# Design review: a nanobody against a DUF2442 protein

The target was a DUF2442 domain-containing protein from Thermoleophilia, possibly a single domain of it. All structures and binding outcomes here were computed, and none was measured.

Target sequence: MLRVTEVETLDGHRLRVGFNDGVVRDVDCSFLLHGTLGEPLRDPDYFKQARVDEEARTVVWPNGLDPAPELLHGDNEPATPKRSRSTAIQA

Starting nanobody: QVQLQESGGGLVQPGGSLRLSCAASGSTSGILSTGWYRQDPGKGRELVALIISSGLTIYAGSVKGRFTISRDNAKNTVYLEMSSLKPEDTAVYYCNAIVARSRRIKLGFWGQGTQVTVSS

A model of the two together, with the target as the first chain:
């Protein structure tokens, strides 16, 4: 089961997110900035209050917004958490 | 179940002031945030101001410096003090509360809306 283990806020509505599969990804959260739960994220002081919820194992904001780990991991589909398999091919 | 009752809307001249109230009743424990949203015809609701349980307040850029959100916990009521009102502030204003029922269950509740009209 994919889970978020770490989060750090970055500039420009971005997060650095660590996952239980060892992936670390810088996520552009622009896709979250709409709707009742997402519009507050436009405020940088609020955005930086992202934290990992130990029970939900994902990023949560104080108003309860908790995007699925899969959305943070990559583009609406589970990212394959691969070491670059092409490292053996390149060169 | 949470019920939200807005009041305080009305007609006001440009430059005027209004105070909106959102009184919460019912199962009000666990409120994470209470806020005001407004809606123009044909558009979605947009955030105006939010107060979260910690007391942090968030404002839309278009209202910063003119609107103030506050909370009276004894009355379970959130207020929006609107000053320096402009015609573009004309909208139906809705109160929203997000309530945690458990660590994983969050429910959103809406009031029925109150009309604010800014016109000479």
């Amino acid at each position: 089961m994919l889970r978020v283990t770490e989060v750090e806020t970055l500039d420009g509505h971005r997060l650095r997110v660590g996952f239980n599969d060892g992936v670390v990804r810088d996520v552009d959260c622009s896709f979250l900035l709409h709707g009742t739960l997402g519009e507050p994220l436009r405020d940088p002081d609020y955005f930086k209050q992202a934290r990992v919820d130990e029970e939900a194992r994902t990023v949560v904001w104080p108003n309860g917004l908790d995007p699925a780990p899969e959305l943070l991991h990559g583009d609406n589909e589970p990212a394959t958490p691969k070491r670059s398999r092409s490292t053996a091919i390149q060169a | 179940q949470v019920q939200l009752q807005e009041s305080g809307g009305g007609l006001v001249q440009p430059g005027g002031s209004l105070r909106l109230s959102c009184a919460a009743s019912g199962s009000t424990s666990g409120i994470l945030s209470t806020g005001w949203y407004r809606q123009d015809p044909g558009k979605g609701r947009e955030l105006v101001a939010l107060i979260i349980s910690s007391g942090l307040t968030i404002y839309a850029g278009s209202v910063k410096g003119r609107f103030t959100i506050s909370r009276d916990n004894a009355k379970n009521t959130v207020y929006l003090e609107m000053s320096s009102l402009k015609p573009e502030d004309t909208a139906v204003y809705y109160c929203n509360a997000i309530v945690a029922r458990s660590r994983r269950i969050k429910l959103g509740f809406w009031g029925q809306g109150t009309q604010v009209t800014v016109s000479s």

Residues are numbered sequentially along each chain, without an antibody numbering scheme.

## How the starting design sat

In the binder's CDR2, Leu50, Ile52, Leu56 and Ile58 covered a patch formed by target Pro40, Asp43, Tyr46 and Pro62, while Leu32 of CDR1 rested on target Asn63. In CDR3, Ile98 met target Leu37, and Arg103, Arg104 and Lys106 engaged the target loops carrying Glu55 and Asp66. The framework also took part, with Tyr37 and Trp110 against target Thr36, and Leu47 against target Glu39 and Pro40.

## The CDR contacts around target Tyr46 and Asn63

The first variant combined Ile58Val and Lys106Pro. Binder Ile58 had lain against target Asp43 and Tyr46, while Lys106 touched target Gly64 and formed a salt bridge with Asp66. The pair was predicted to be deleterious, and no reliable binding geometry emerged. Valine offers less surface, and proline removes the charge and constrains the backbone, so either could have been responsible.

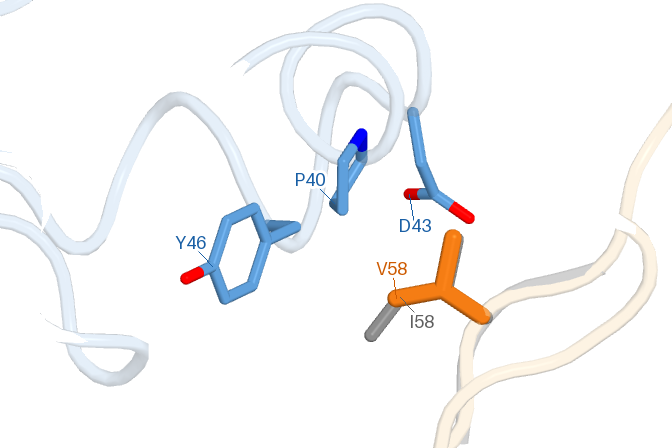
Ile58Val overlaid on the earlier pose, with the old side chain gray, the new one orange, and target Pro40, Asp43 and Tyr46 blue. These views use one predicted model apiece and draw its polar contacts as dashes; a bond that most other predictions lack is treated as absent in the text.

Leu32Arg, made alone, replaced the leucine resting on target Asn63. Predicted affinity fell. The variant could not be placed with confidence, so no contacts explained why arginine fared worse in this background.

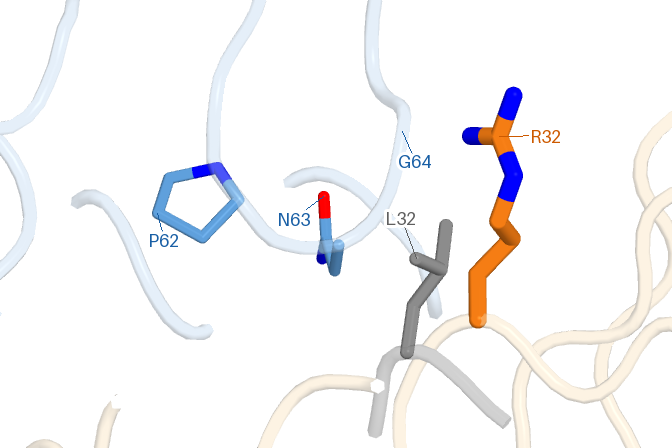
Leu32Arg beside target Pro62, Asn63 and Gly64.

Leu32Tyr changed the same Asn63 contact, and came with Arg103Tyr at the residue salt-bridged to target Glu55. The result was a predicted loss, with an uncertain pose. Added bulk at position 32 or the change in CDR3 may have contributed, but the two could not be separated.

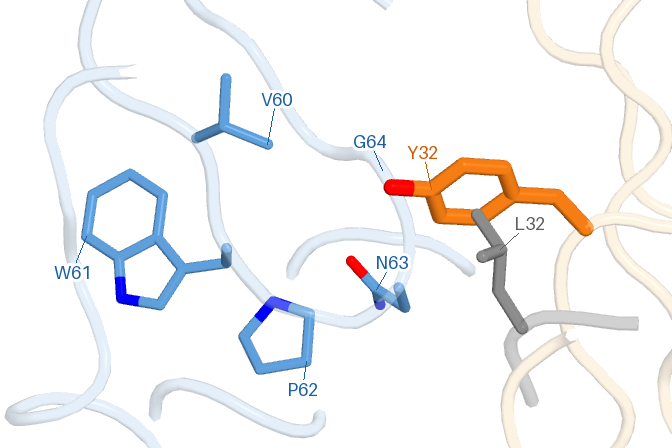
Leu32Tyr with the target segment from Val60 to Gly64.

Next, Leu32Ser put a small polar side chain opposite target Asn63, and Arg104Asn replaced an arginine hydrogen-bonded to the backbone of target Glu55. This combination was predicted to be damaging. No dependable complex was modelled, although shorter side chains might have fallen short of either partner.

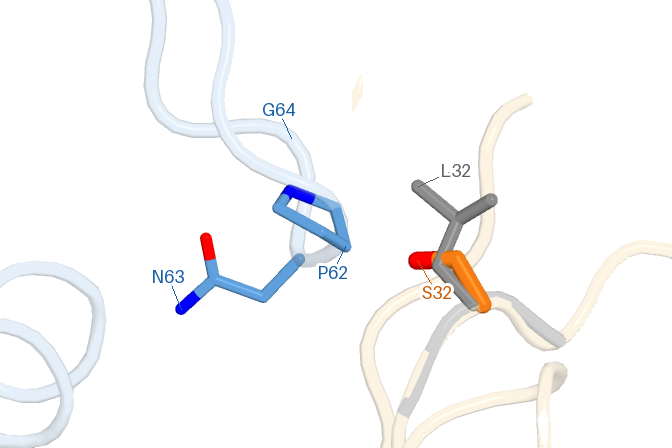
Leu32Ser overlaid on the earlier pose, near target Pro62, Asn63 and Gly64.

Leu50Val and Ile52Arg altered CDR2, where Leu50 had touched target Pro40 and Ile52 had sat against target Tyr46 and Pro62. Predicted affinity dropped, and the binding mode was unresolved. A long, charged side chain may suit those rings poorly, and valine may have covered less of Pro40.

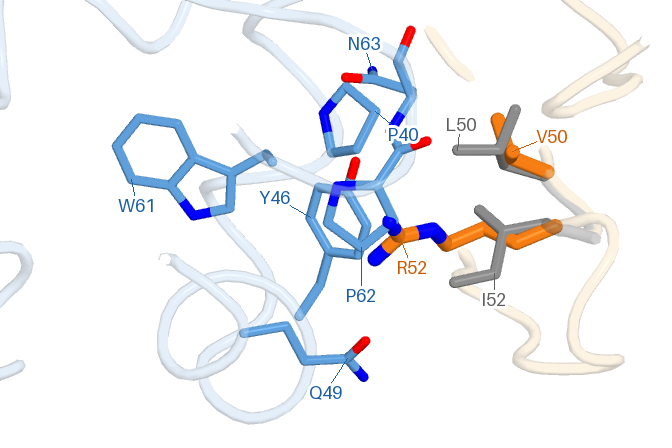
Ile52Arg and Leu50Val overlaid on the earlier pose, with target Pro40, Tyr46 and Pro62.

Ser33Asp and Tyr59Asn changed binder residues that only grazed target Asn63 and Asp43, respectively. Together they were predicted to be deleterious, leaving no trustworthy pose. Such marginal original contacts did not explain the loss.

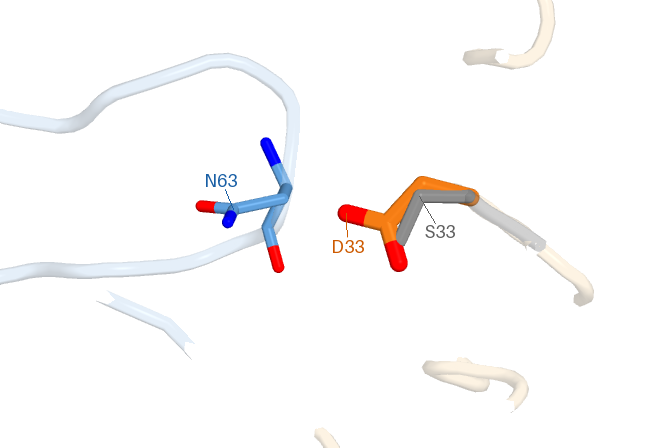
Ser33Asp overlaid on the earlier pose, next to target Asn63.

Leu32Arg was then paired with Lys106Arg, changing the contact with target Asn63 and those with target Gly64 and Asp66. The outcome was a predicted loss, and the complex was poorly defined. Position 106 kept its charge, and because Leu32Arg alone had already hurt this design, little could be concluded about Lys106Arg.

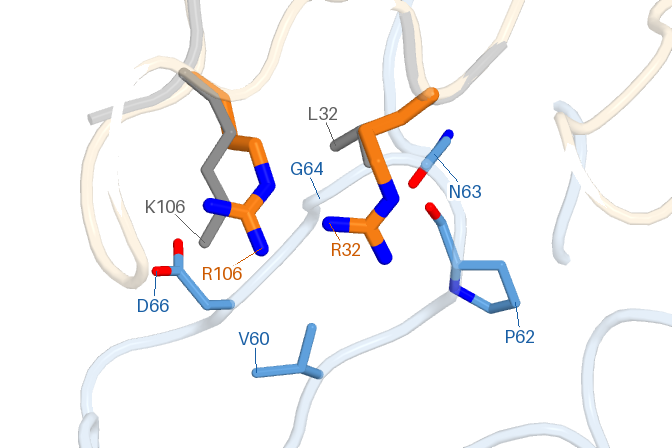
Lys106Arg and Leu32Arg overlaid on the earlier pose, with target Asn63, Gly64 and Asp66.

Ile52Met exchanged the branched side chain against target Tyr46 and Pro62 for a longer, flexible one. It was predicted to be damaging, and the starting design remained the current lead. With no secure pose the reason was tentative, but this site may need a compact shape as well as hydrophobicity.

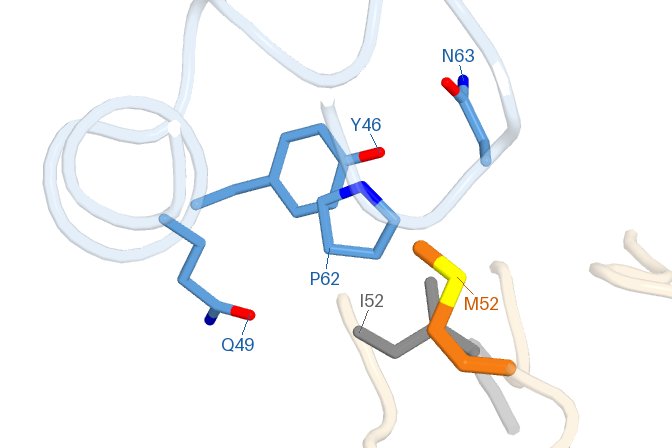
Ile52Met among target Tyr46, Gln49, Pro62 and Asn63.

## Target Thr36 and the Asp45 to Gln49 helix

Leu56Phe came together with Gly108Asp. Binder Leu56 had touched target Tyr46, whereas Gly108 in CDR3 had no consistent partner. Predicted affinity rose sharply, and this variant became the current lead.

Phe56 lay against both Asp45 and Tyr46 of the target, and Asp108 hydrogen-bonded to target Thr36. Binder Ile98 also gained contact with Thr36, while the framework lost the hydrogen bonds from Tyr37 to the Thr36 backbone and from the Leu47 backbone to target Glu39. The broader aromatic surface and new polar contact probably outweighed those losses, though neither substitution was tested alone.

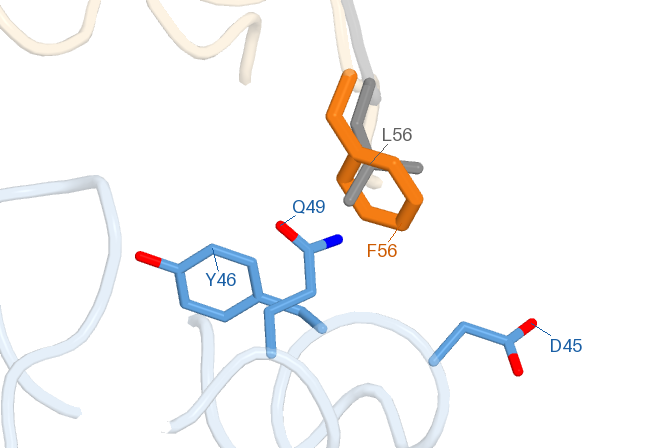
Leu56Phe with target Asp45, Tyr46 and Gln49.

On that lead, Phe56Ile removed the ring lying on target Asp45 and Tyr46, and Ile98Met changed the residue touching target Thr36 and Leu37. A large predicted loss followed, with no credible pose. Reduced coverage of the helix, a poorer fit at Leu37, or both could account for it.

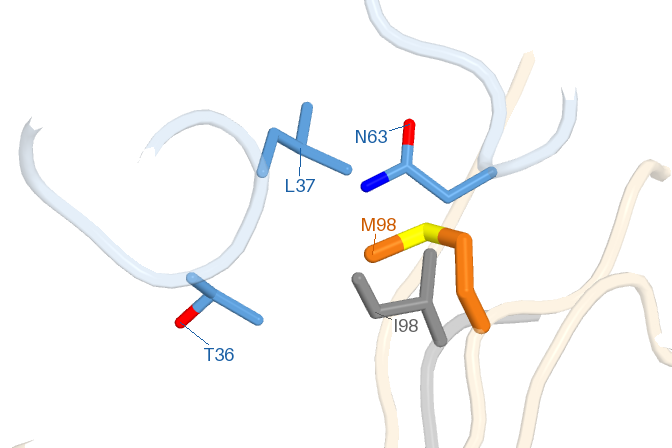
Ile98Met near target Thr36, Leu37 and Asn63.

Ser54Asn lengthened a CDR2 residue that had made no lasting contact with the target. It was predicted to be beneficial and was carried forward. Asn54 hydrogen-bonded to target Gln49 and touched Pro62, although binder Leu47 lost its contact with target Pro40. The amide apparently reached a partner that serine could not.

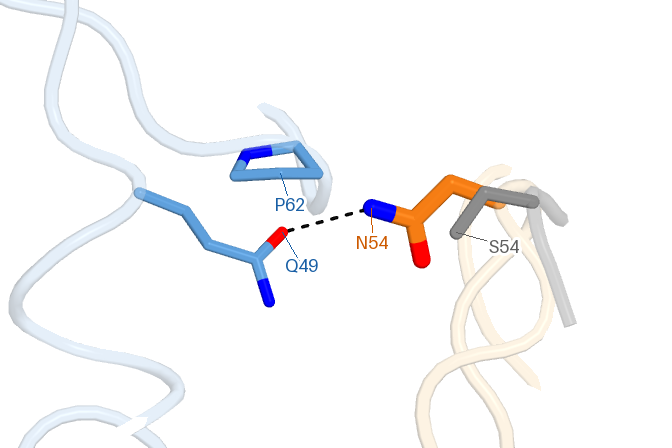
Ser54Asn with target Gln49 and Pro62.

## The Glu55 loop and the surface facing CDR1 and CDR2

Arg103His replaced the arginine that leaned on target Glu55 and paired with its charge. The substitution was predicted to be neutral, and the current lead was kept. His103 only brushed target Glu55 and Asp66, suggesting that the salt bridge added little here, as is common for ion pairs exposed to water.

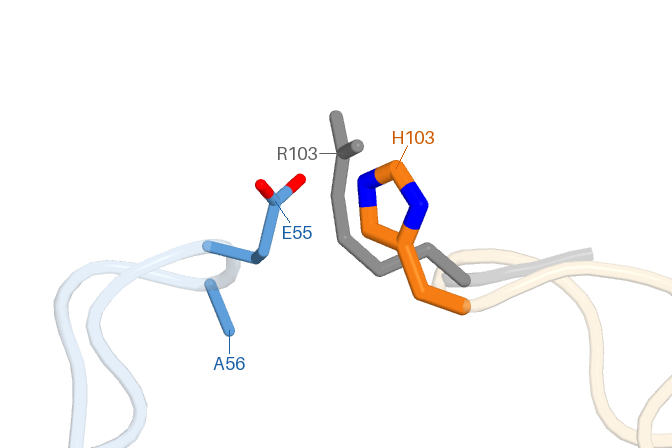
Arg103His beside target Glu55 and Ala56.

Ser33Ala and Ile52Val trimmed one residue that skimmed target Asn63 and another that sat against target Tyr46 and Pro62. The pair was predicted to be tolerated, without a gain, and was not retained. Both new residues kept the contacts of the old ones. Valine shares isoleucine's branching near the backbone, which fitted a preference for compact hydrophobic residues at position 52, although methionine and arginine had been tried in a different background.

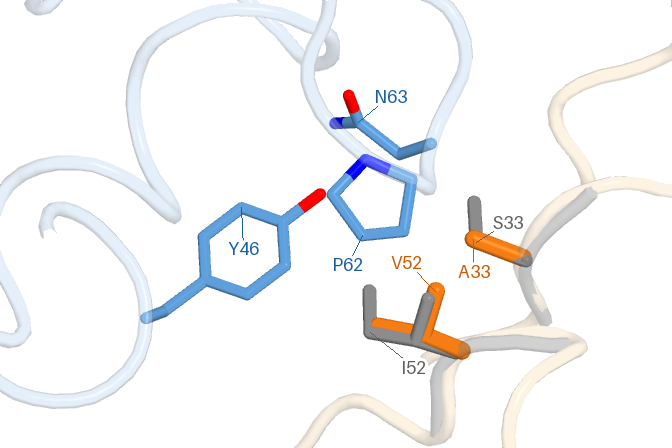
Ile52Val and Ser33Ala with target Tyr46, Pro62 and Asn63.

Asn54Gly removed the side chain that bonded to target Gln49 and touched Pro62. Predicted affinity fell. Gly54 had no stable partner, and packing was also lost between binder Leu47 and target Glu39, and between binder Asp108 and target Thr36. Since both serine and glycine fared worse than asparagine, the amide's contacts probably mattered.

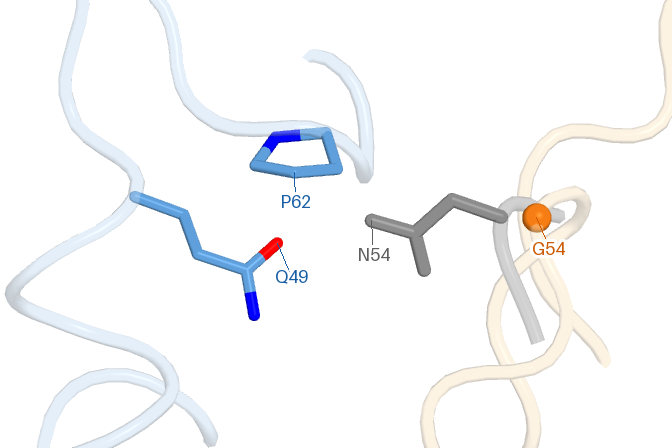
Asn54Gly near target Gln49 and Pro62.

Phe56Leu restored the original residue at the contact with target Asp45 and Tyr46, while Arg103Ser removed the salt bridge to target Glu55. This variant was predicted to be strongly deleterious. Leu56 kept Tyr46 but lost Asp45, and Ser103 made only glancing contact with target Asp66. Binder Leu47 and Asp108 again lost their packing against target Glu39 and Thr36. Because histidine had been tolerated at position 103, the missing phenyl ring was the likelier cause, though serine may have added to the cost.

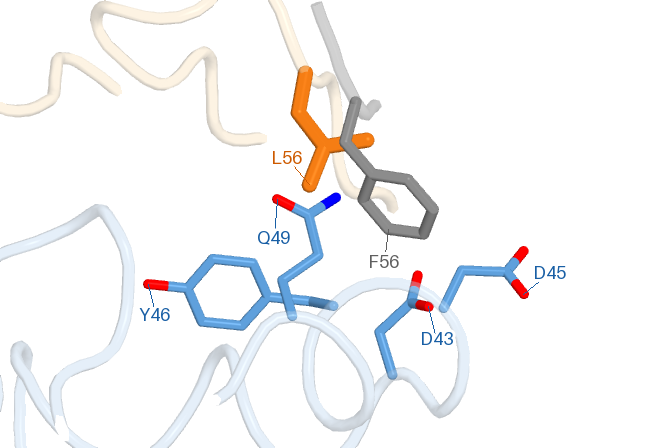
Phe56Leu with target Asp43, Asp45, Tyr46 and Gln49.

Leu32Arg and Leu50Ile replaced the leucines resting on target Asn63 and Pro40, respectively. The pair was predicted to be advantageous and became the current lead. Arg32 kept the Asn63 contact and added a hydrogen bond to the backbone of target Pro62, while Ile50 stayed on Pro40.

That bond was a plausible source of the gain, since arginine readily donates to backbone carbonyls. Yet Leu32Arg had been a predicted loss in the starting design. Its effect may have depended on Ile50 or on the substitutions acquired since, or Ile50 may have supplied the gain itself.

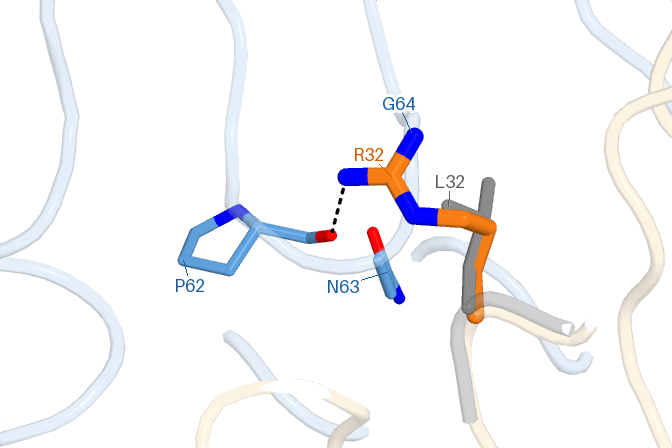
Leu32Arg with target Pro62, Asn63 and Gly64.

## The whole interface

This last variant was the best overall. It carried Leu32Arg, Leu50Ile, Ser54Asn, Leu56Phe and Gly108Asp, and showed a large predicted gain over the start, with a confidently modelled interface.

Final nanobody: QVQLQESGGGLVQPGGSLRLSCAASGSTSGIRSTGWYRQDPGKGRELVAIIISNGFTIYAGSVKGRFTISRDNAKNTVYLEMSSLKPEDTAVYYCNAIVARSRRIKLDFWGQGTQVTVSS

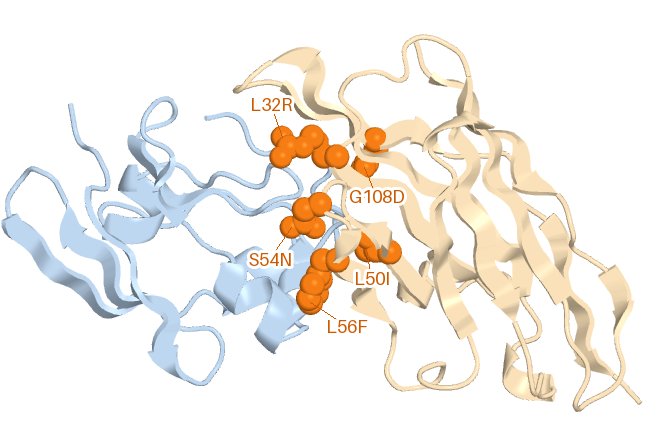
The final complex, with the target pale blue, the binder pale orange, and side chains that differ from the start as orange spheres.

The predictions favored a hydrophobic CDR2 surface over target Pro40, Tyr46 and Pro62. This meant phenylalanine at binder position 56, spanning target Asp45 and Tyr46, with isoleucine or valine at 52 and isoleucines at 50 and 58. Beside that patch, they favored asparagine at 54 to reach target Gln49.

Around target Thr36, the preferred design placed a hydrogen-bonding Asp108 alongside Tyr37, Asn96, Ile98 and Trp110. It kept Lys106 paired with target Asp66 and used Arg32 to reach the target's Pro62 backbone, though that arginine was favored only in the improved background with Ile50. The salt bridge from binder position 103 appeared dispensable.

The predictions argued against long or charged residues at 52, serine or glycine at 54, and aliphatic replacements for Phe56. The evidence at 56 came from paired substitutions, as did the weaker cautions against proline at 106 and methionine at 98.